# Designing a minibinder for a glycosyl transferase

How does a small helical protein grip a surface that is greasy in some places and charged in others? This site, on a group 1 glycosyl transferase from the Microgenomates group, mixes aromatic rings, charged helices and loops with exposed backbone. A binder has to cover the nonpolar parts without stranding polar groups away from water.

The target sequence: MSPMNLRSKFALYIGNAYPHKNLEFLVKAWKNIDMPLILAGGRSVFYDRLKKIISSDNITLIGPIENPGELYKKADVFIFPSLMEGFGLPPLEAMKHSVPVVASDIPVLHEVLDGAAIFFNPNDPIDLKNKLSEALLRKAELIKKGHAQVKKYSWEKTARQTLQIYKLALNNDHYAN

The starting minibinder, 76 residues long: MSELEEFARQVLIESGNYQPYKEMAEKGKAALFAEANVFERAGDVEMYKNSDPEAYEVAKEDLEALKDLLEKLRAQ

In silico complex, binder last:
């Protein structure tokens, strides 16, 4: 498969494409980035929206991956451009697989990733490009920091903390409308 | 693969949450993981309710599937 024959110089996103994941921004910003980008995940309606705006031949969309570990192992950087997050921390999964992370400059990602990621303004394509270049230059350092950061978290602890936050936020709301 | 595990796969694979689900399931915490996903998706339903009709409908479908998974996990 041609995308899997990349010389290990590609950026990766794994996840759904709900609008708050900000993949439309990422795709538009990638017009000025000379590096392959792979977007892997599901919810075809949101990926269909992305297909309509992709104009670069270095962006590859692939469907949901049952075993993403192999794809992480080949990636040079993981990009997480979300405008909003509450649970499920794909950047930590990337760190576990020795992949440097470039993440949105939003409070929750600073809290979780601390100094182990490079942060960019998720509304600024030029900042993304600069921070991507920085992460690639600091790859070995970021991989080491990422492994240390992953040790501070467990899926159980993260799930419990996220659940408590959401239950408090939705105290009078019913999630089964 | 059991029917429950295949259902969990179908529900979680598109979001990238199936592998973390399996890790939590090995620790006896599958229901905790599913419940956190239910609340997150319920938040998405509220976020899109008045702003993006397609995302709202997809989030509602995903929320119902996650609730079904959680109920099945609690029943075993």
């Amino acid at each position: 498969m041609s995308p899997m024959n990349l010389r290990s110089k590609f950026a990766l996103y794994i996840g759904n494409a709900y609008p708050h994941k900000n993949l439309e921004f990422l795709v538009k910003a990638w017009k000025n980035i000379d590096m392959p980008l792979i977007l892997a995940g599901g919810r075809s309606v949101f990926y269909d929206r992305l297909k309509k705006i992709i104009s670069s031949d270095n962006i590859t969309l692939i469907g949901p991956i049952e075993n993403p570990g192999e794809l992480y192992k080949k990636a040079d950087v993981f990009i997480f451009p979300s405008l909003m997050e509450g649970f499920g921390l794909p950047p930590l999964e990337a760190m576990k697989h020795s992949v440097p992370v470039v993440a949105s400059d939003i409070p929750v990602l600073h809290e979780v990733l601390d100094g182990a990621a490079i942060f960019f303004n998720p509304n600024d394509p030029i900042d993304l490009k600069n921070k991507l270049s920085e992460a690639l230059l600091r790859k070995a350092e970021l991989i080491k920091k990422g492994h240390a950061q992953v040790k501070k978290y467990s899926w159980e602890k993260t799930a419990r903390q996220t659940l408590q936050i959401y239950k408090l936020a939705l105290n009078n709301d019913h999630y089964a409308n | 693969m059991s029917e429950l595990e295949e259902f969990a796969r179908q529900v979680l694979i598109e979001s990238g949450n199936y592998q973390p689900y399996k890790e939590m399931a090995e620790k006896g915490k599958a229901a905790l993981f599913a419940e956190a996903n239910v609340f997150e998706r319920a938040g998405d339903v509220e976020m899109y309710k008045n702003s993006d009709p397609e995302a709202y409908e997809v989030a509602k479908e995903d929320l119902e599937a996650l609730k079904d998974l959680l109920e099945k996990l609690r029943a075993q």

Every structure and binding outcome here is a computational prediction, and none has been measured. Each candidate edits the best design so far and is compared with it.

1. Can the P20I variant out-bind the starting design? No, it is predicted to tie. In the binder's second helix, proline rests against target W155. Isoleucine keeps that contact and also reaches target L89. A branched hydrocarbon suits these nonpolar neighbors, but the extra reach brings no clear gain, so the starting design stays.

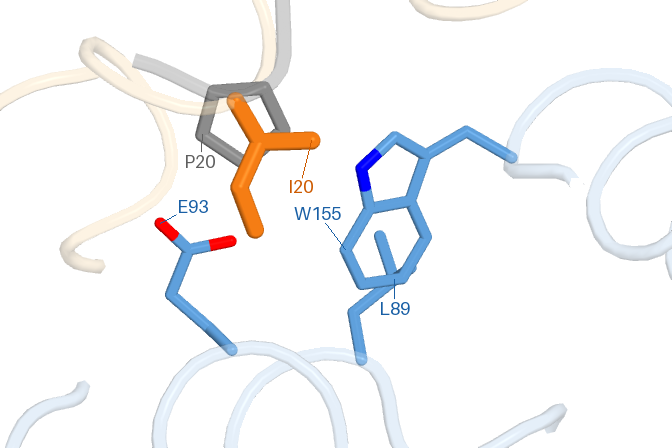
P20I near target L89, E93 and W155, with the old side chain in gray, the new one in orange and target residues in blue. In every panel, a dashed line is a polar contact in that particular model; a bond that most other predictions lack is treated as absent in the text.

2. How would E35P with D52Q change the interaction? It is predicted to weaken it greatly. Binder E35, in the third helix, lies against target L163 and forms a salt bridge with K167, while proline holds no steady contact. In a binder loop, D52 gives up its salt bridge to target R49, and the glutamine settles against target P19. The binder also docks differently. Lost charge pairs or a proline-strained helix could be responsible, and both edits are dropped.

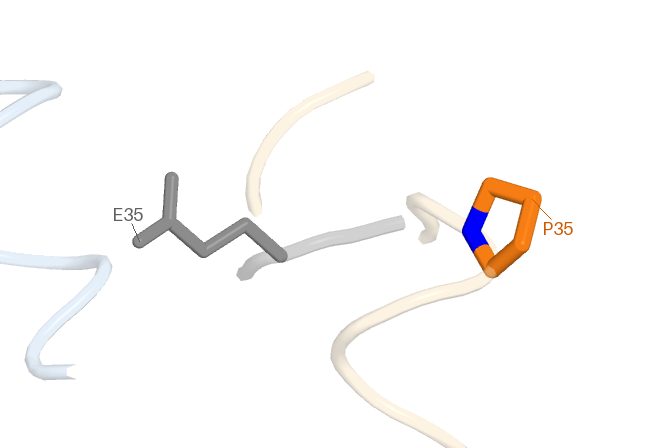
E35P, with the old binder laid onto the new pose and no target residue near enough to draw.

3. Would F39Q hurt how this binder sticks? No, the prediction shows no real effect. From the third helix, F39 spreads across target L163, Y166, K167 and L170. Glutamine keeps only L163 and Y166, and the salt bridge from binder E35 to target K167 disappears too. The contacts don't explain why these losses are tolerated. With nothing gained, phenylalanine stays.

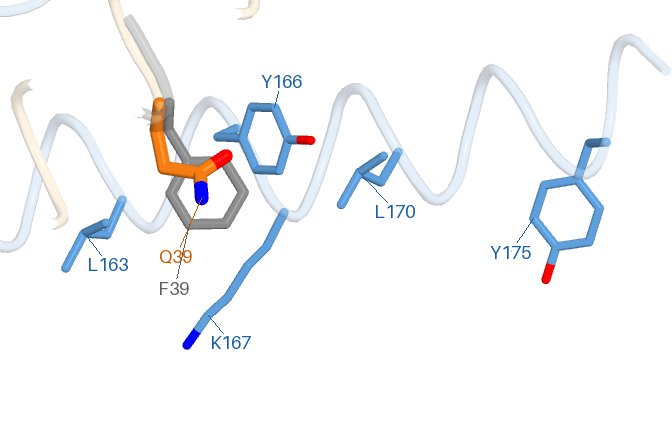
F39Q beside target L163, Y166, K167, L170 and Y175.

4. What's the verdict on K49A with D52N? Unfavorable: weaker predicted binding. Binder K49, in the third helix, only grazes target N177, and alanine makes no steady contact. Asparagine is about the size of D52 but uncharged, and it trades the salt bridge to target R49 for a faint touch on P19. Binder E35 also loses its salt bridge. The missing charge at 52 is a plausible cause, though K49A may contribute. Neither edit is kept.

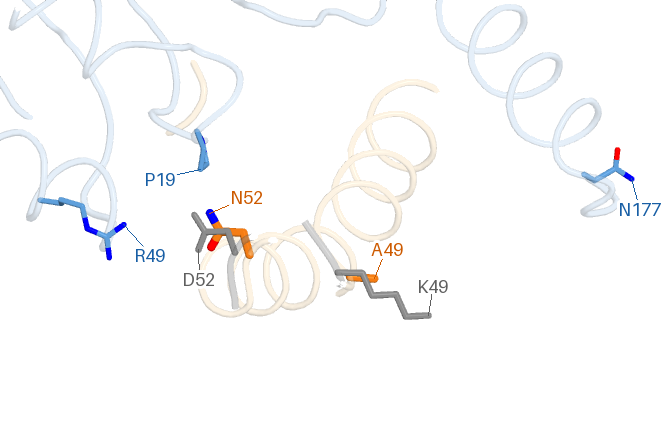
D52N and K49A with target P19, R49 and N177.

5. Is binding preserved with P20I and E46K together? Preserved and improved, by prediction. Binder I20 again touches target L89 and W155. In the third helix, E46 only brushes target N177, whereas lysine forms a salt bridge with D173. Elsewhere, binder E14 shifts from target G42 toward N16, and binder Q19 engages target E66 and N67. Since P20I alone tied, the charge reversal probably makes the difference, at least in this pairing. Both edits carry forward.

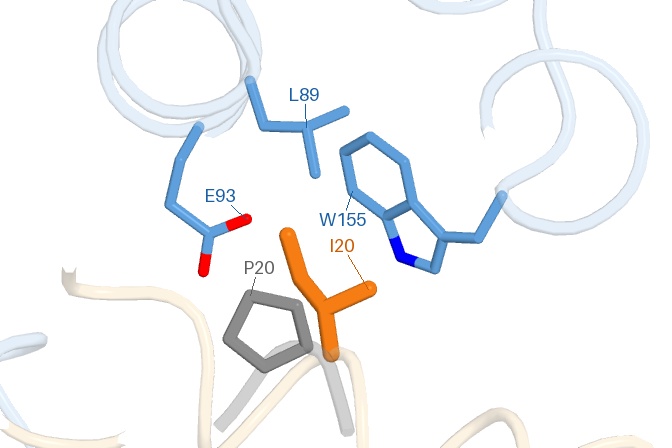
P20I with target L89, E93 and W155.

6. What's Q19P likely to do to binding? Likely nothing. Binder Q19, early in the second helix, hydrogen bonds to the backbone of target E66 and leans on N67. Proline cannot donate that bond and rests on target P68 instead, while binder K22 picks up a hydrogen bond to N67. The new contacts may offset the old ones. Q19 stays.

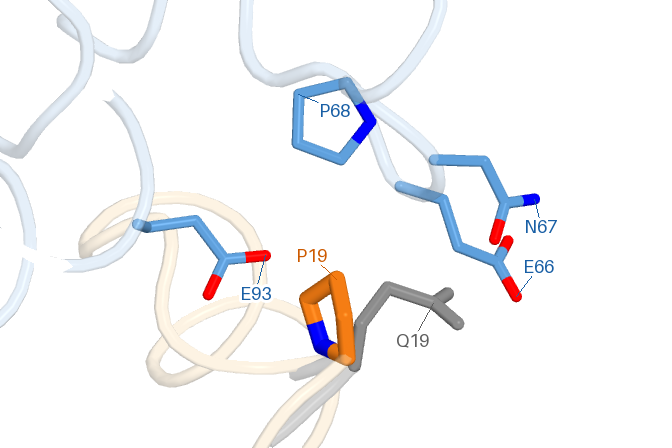
Q19P near target E66, N67, P68 and E93.

7. Can the S15D variant out-bind the best design so far? No, it is predicted to fall short. S15, in the first helix, sits lightly against target G15, N16 and P90. Aspartate gains a hydrogen bond to N16, but binder E14 loses its backbone bond to that residue and moves toward target G42. The salt bridge from binder R9 to target E66 goes too. A larger side chain here may disturb more than its new bond repays, and serine is retained.

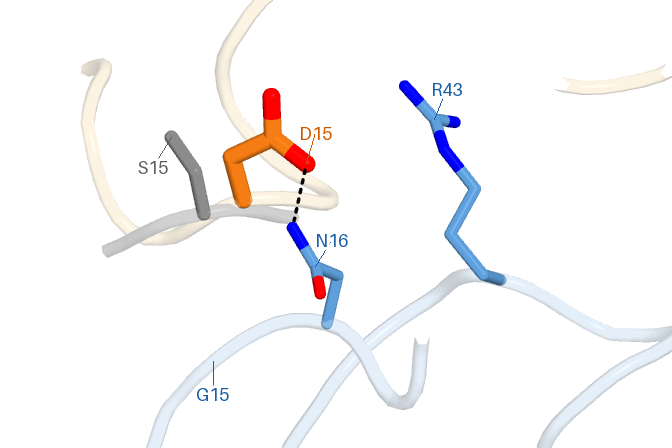
S15D beside target G15, N16 and R43.

8. How would D44Y change the interaction? It is expected to strengthen it. Binder D44, in the third helix, hardly reaches target H20. Tyrosine packs against both target Y18 and H20, plausibly because a broad ring covers these aromatic side chains better than a short, water-loving carboxylate can. The gain comes even though binder I20 loses touch with target L89. This single edit joins the best design so far.

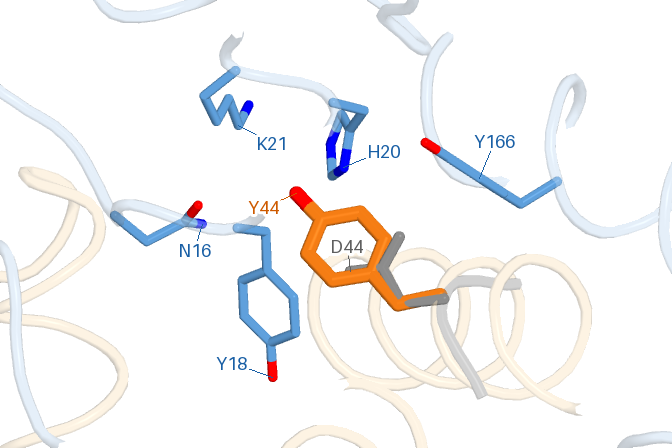
D44Y among target N16, Y18, H20, K21 and Y166.

9. Would E14A with G16A hurt binding? No, likely no real effect. Binder E14, in the first helix, has a backbone hydrogen bond to target N16 and a salt bridge to R43. Alanine bonds to the backbone of G42 instead and still lies against R43 and P64. Binder E61 now pairs with R43, perhaps covering for the lost charge. In the adjoining binder loop, position 16 makes only glancing contact as either glycine or alanine. Neither edit is adopted.

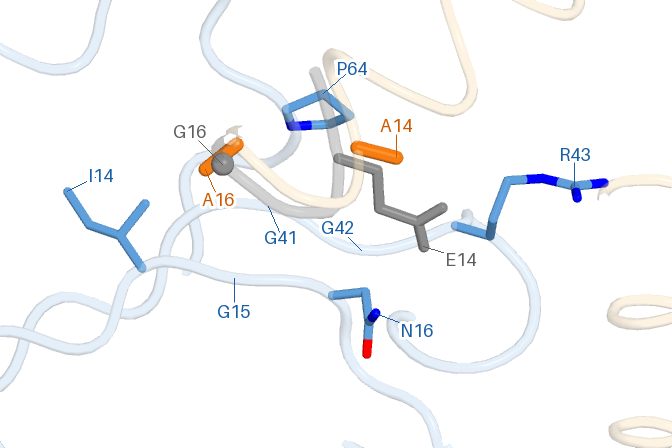
E14A and G16A near target I14, G15, N16, G42, R43 and P64.

10. What's the verdict on F7L with E14D? Favorable: stronger predicted binding. Position 7, in the first helix, just skims target R43 before and after. D14 gives up glutamate's salt bridge to R43 but keeps the backbone bond to target N16 and adds a hydrogen bond to the backbone of G42. Binder Y44 also gains a hydrogen bond to N16. The shorter acid may fit between these target loops better, but F7L could matter too, so the credit stays with the pair. Both carry forward.

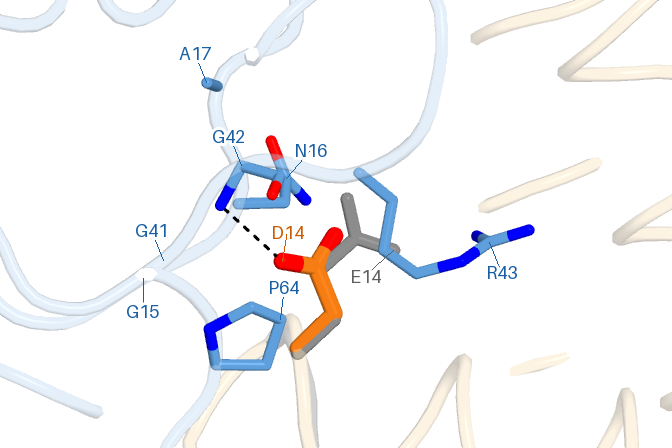
E14D with target G15, N16, G41, G42, R43 and P64.

11. Is binding preserved with D52Y and A59V? No, it is predicted to be sharply reduced. Beforehand, binder D52 pairs with target R49, and A59, in the fourth helix, nestles against target Y18 with a backbone hydrogen bond. The variant cannot be placed reliably on the target, so its contacts are unknown. Tyrosine removes a charge and valine may crowd a snug spot, and either could do the damage. Both are discarded.

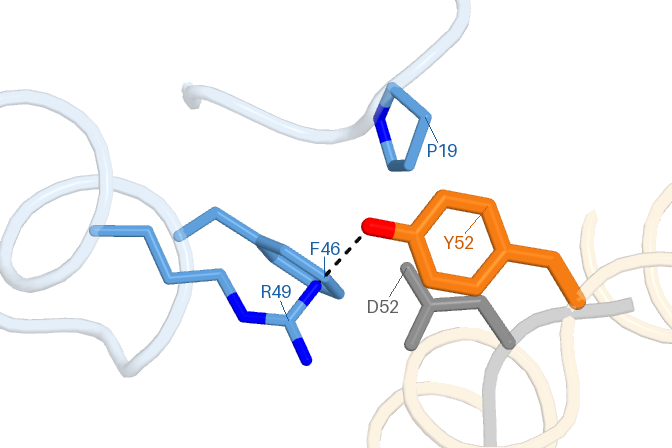
D52Y with target P19, F46 and R49.

12. What's V11I with E23P likely to do to binding? Likely diminish it, and by a lot. Binder V11, in the first helix, is marginal against target R43, and isoleucine has no steady partner. E23 hydrogen bonds to target W155, a contact that proline loses, and binder Q19 lets go of target E66 and N67. Proline lacks the backbone NH that a helix relies on, so a distorted second helix is a reasonable suspect, although V11I is not tested alone. Neither is kept.

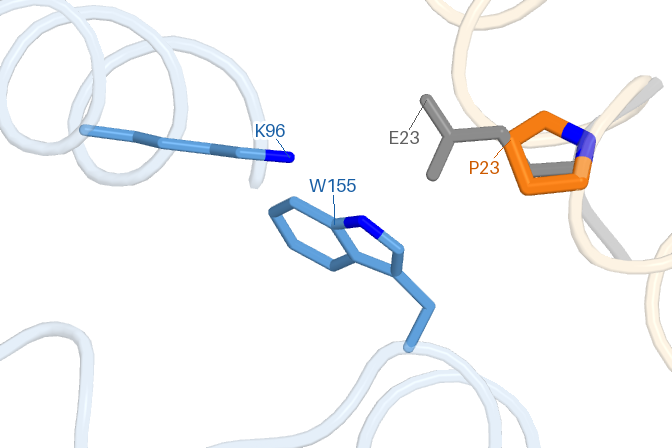
E23P near target K96 and W155.

13. Can S15H with E35M out-bind the best design so far? No, it falls far short in the prediction. Histidine turns serine's light touch into packing and a hydrogen bond with target N16, but binder D14 loses its own hold on N16, echoing S15D. Methionine keeps E35's contact with target L163 but cannot form the salt bridge to K167. That bridge also vanished in the F39Q tie, so its loss alone may not explain the drop. Both edits are rejected.

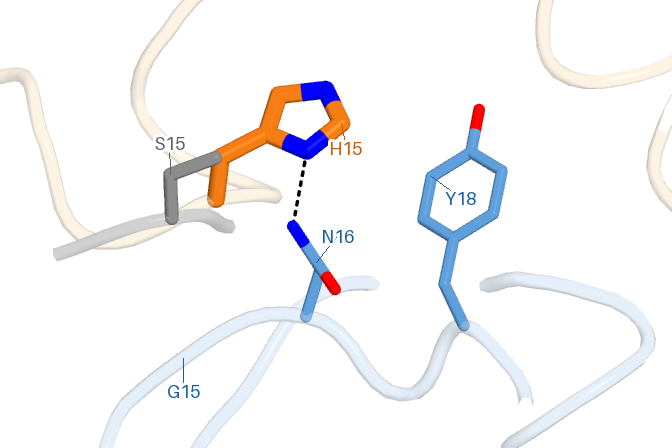
S15H beside target G15, N16 and Y18.

14. How would M24V with V45Y change the interaction? It is predicted to weaken it substantially. From the second helix, binder M24 stretches over target W155, E156 and A159, while the shorter valine reaches only W155. Position 45, in the third helix, has no steady target contact either way. Binder Q19 again releases target E66 and N67. Lost coverage may be the cause, though the tyrosine could also upset the binder's own packing. The pair is set aside.

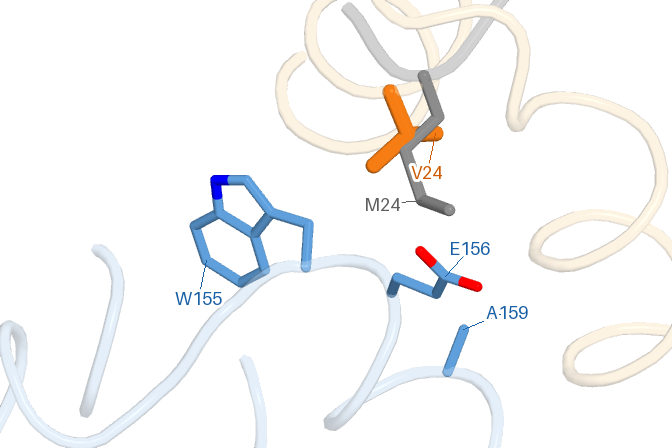
M24V with target W155, E156 and A159.

15. Would Y18I hurt how this binder sticks? Yes, it's predicted to hurt badly. The binder's Y18, in the second helix, lies against target E66, which isoleucine scarcely reaches. Binder D14 also loses its hydrogen bonds to target N16 and G42. So large a drop suggests that the ring helps position the neighboring binder segment as well as touching the target. Tyrosine stays.

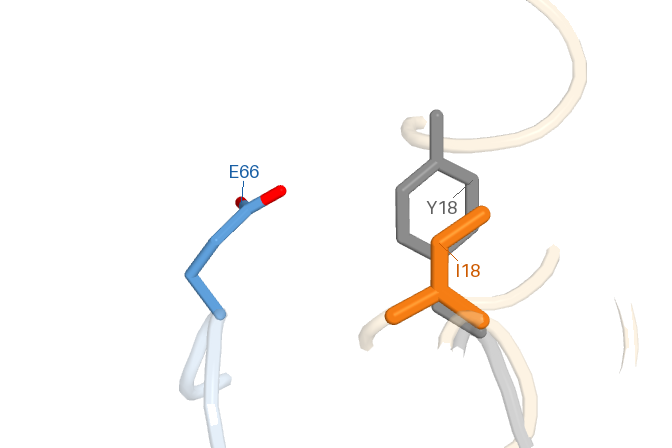
Y18I next to target E66.

The best design overall is candidate 10, carrying F7L, E14D, P20I, D44Y and E46K. Its interface is modelled with confidence, and its predicted binding is far better than that of the starting design.

The final sequence: MSELEELARQVLIDSGNYQIYKEMAEKGKAALFAEANVFERAGYVKMYKNSDPEAYEVAKEDLEALKDLLEKLRAQ

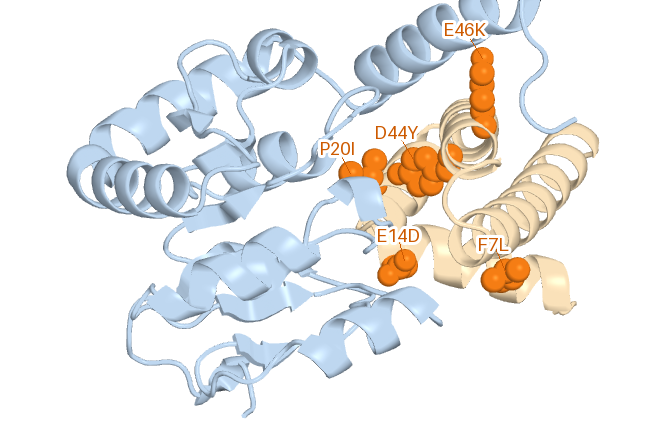
The final complex, with the target in pale blue, the binder in pale orange and side chains that differ from the start as orange spheres.

So what does this target want? The predictions favor an aromatic ring at binder 44, against target Y18 and H20, and keeping the tyrosine at binder 18, against target E66. Binder Y48, A59 and D62 also surround target Y18, though their individual worth is untested. Along the target helix that carries W155, the best design places I20, a hydrogen-bonding E23 and a long, nonpolar M24, followed by L32, A36 and F39.

Among the polar positions, the predictions favor a small serine at binder 15 and a short acid at 14, adopted together with L7, to meet target N16 and G42. They also favor lysine at 46, although it ends up against target Y175 without its earlier salt bridge. Binder D52 and E35, facing target R49 and K167, are best left acidic, since every candidate replacing either fares worse, though always with a second edit present.

Binder positions 19 and 39 each tolerate the substitution tried. The predictions argue against larger side chains at 15 and against replacing the ring at 18 with isoleucine. With less certainty, they also discourage shortening 24, enlarging 59, or putting proline into the helices at 23 or 35.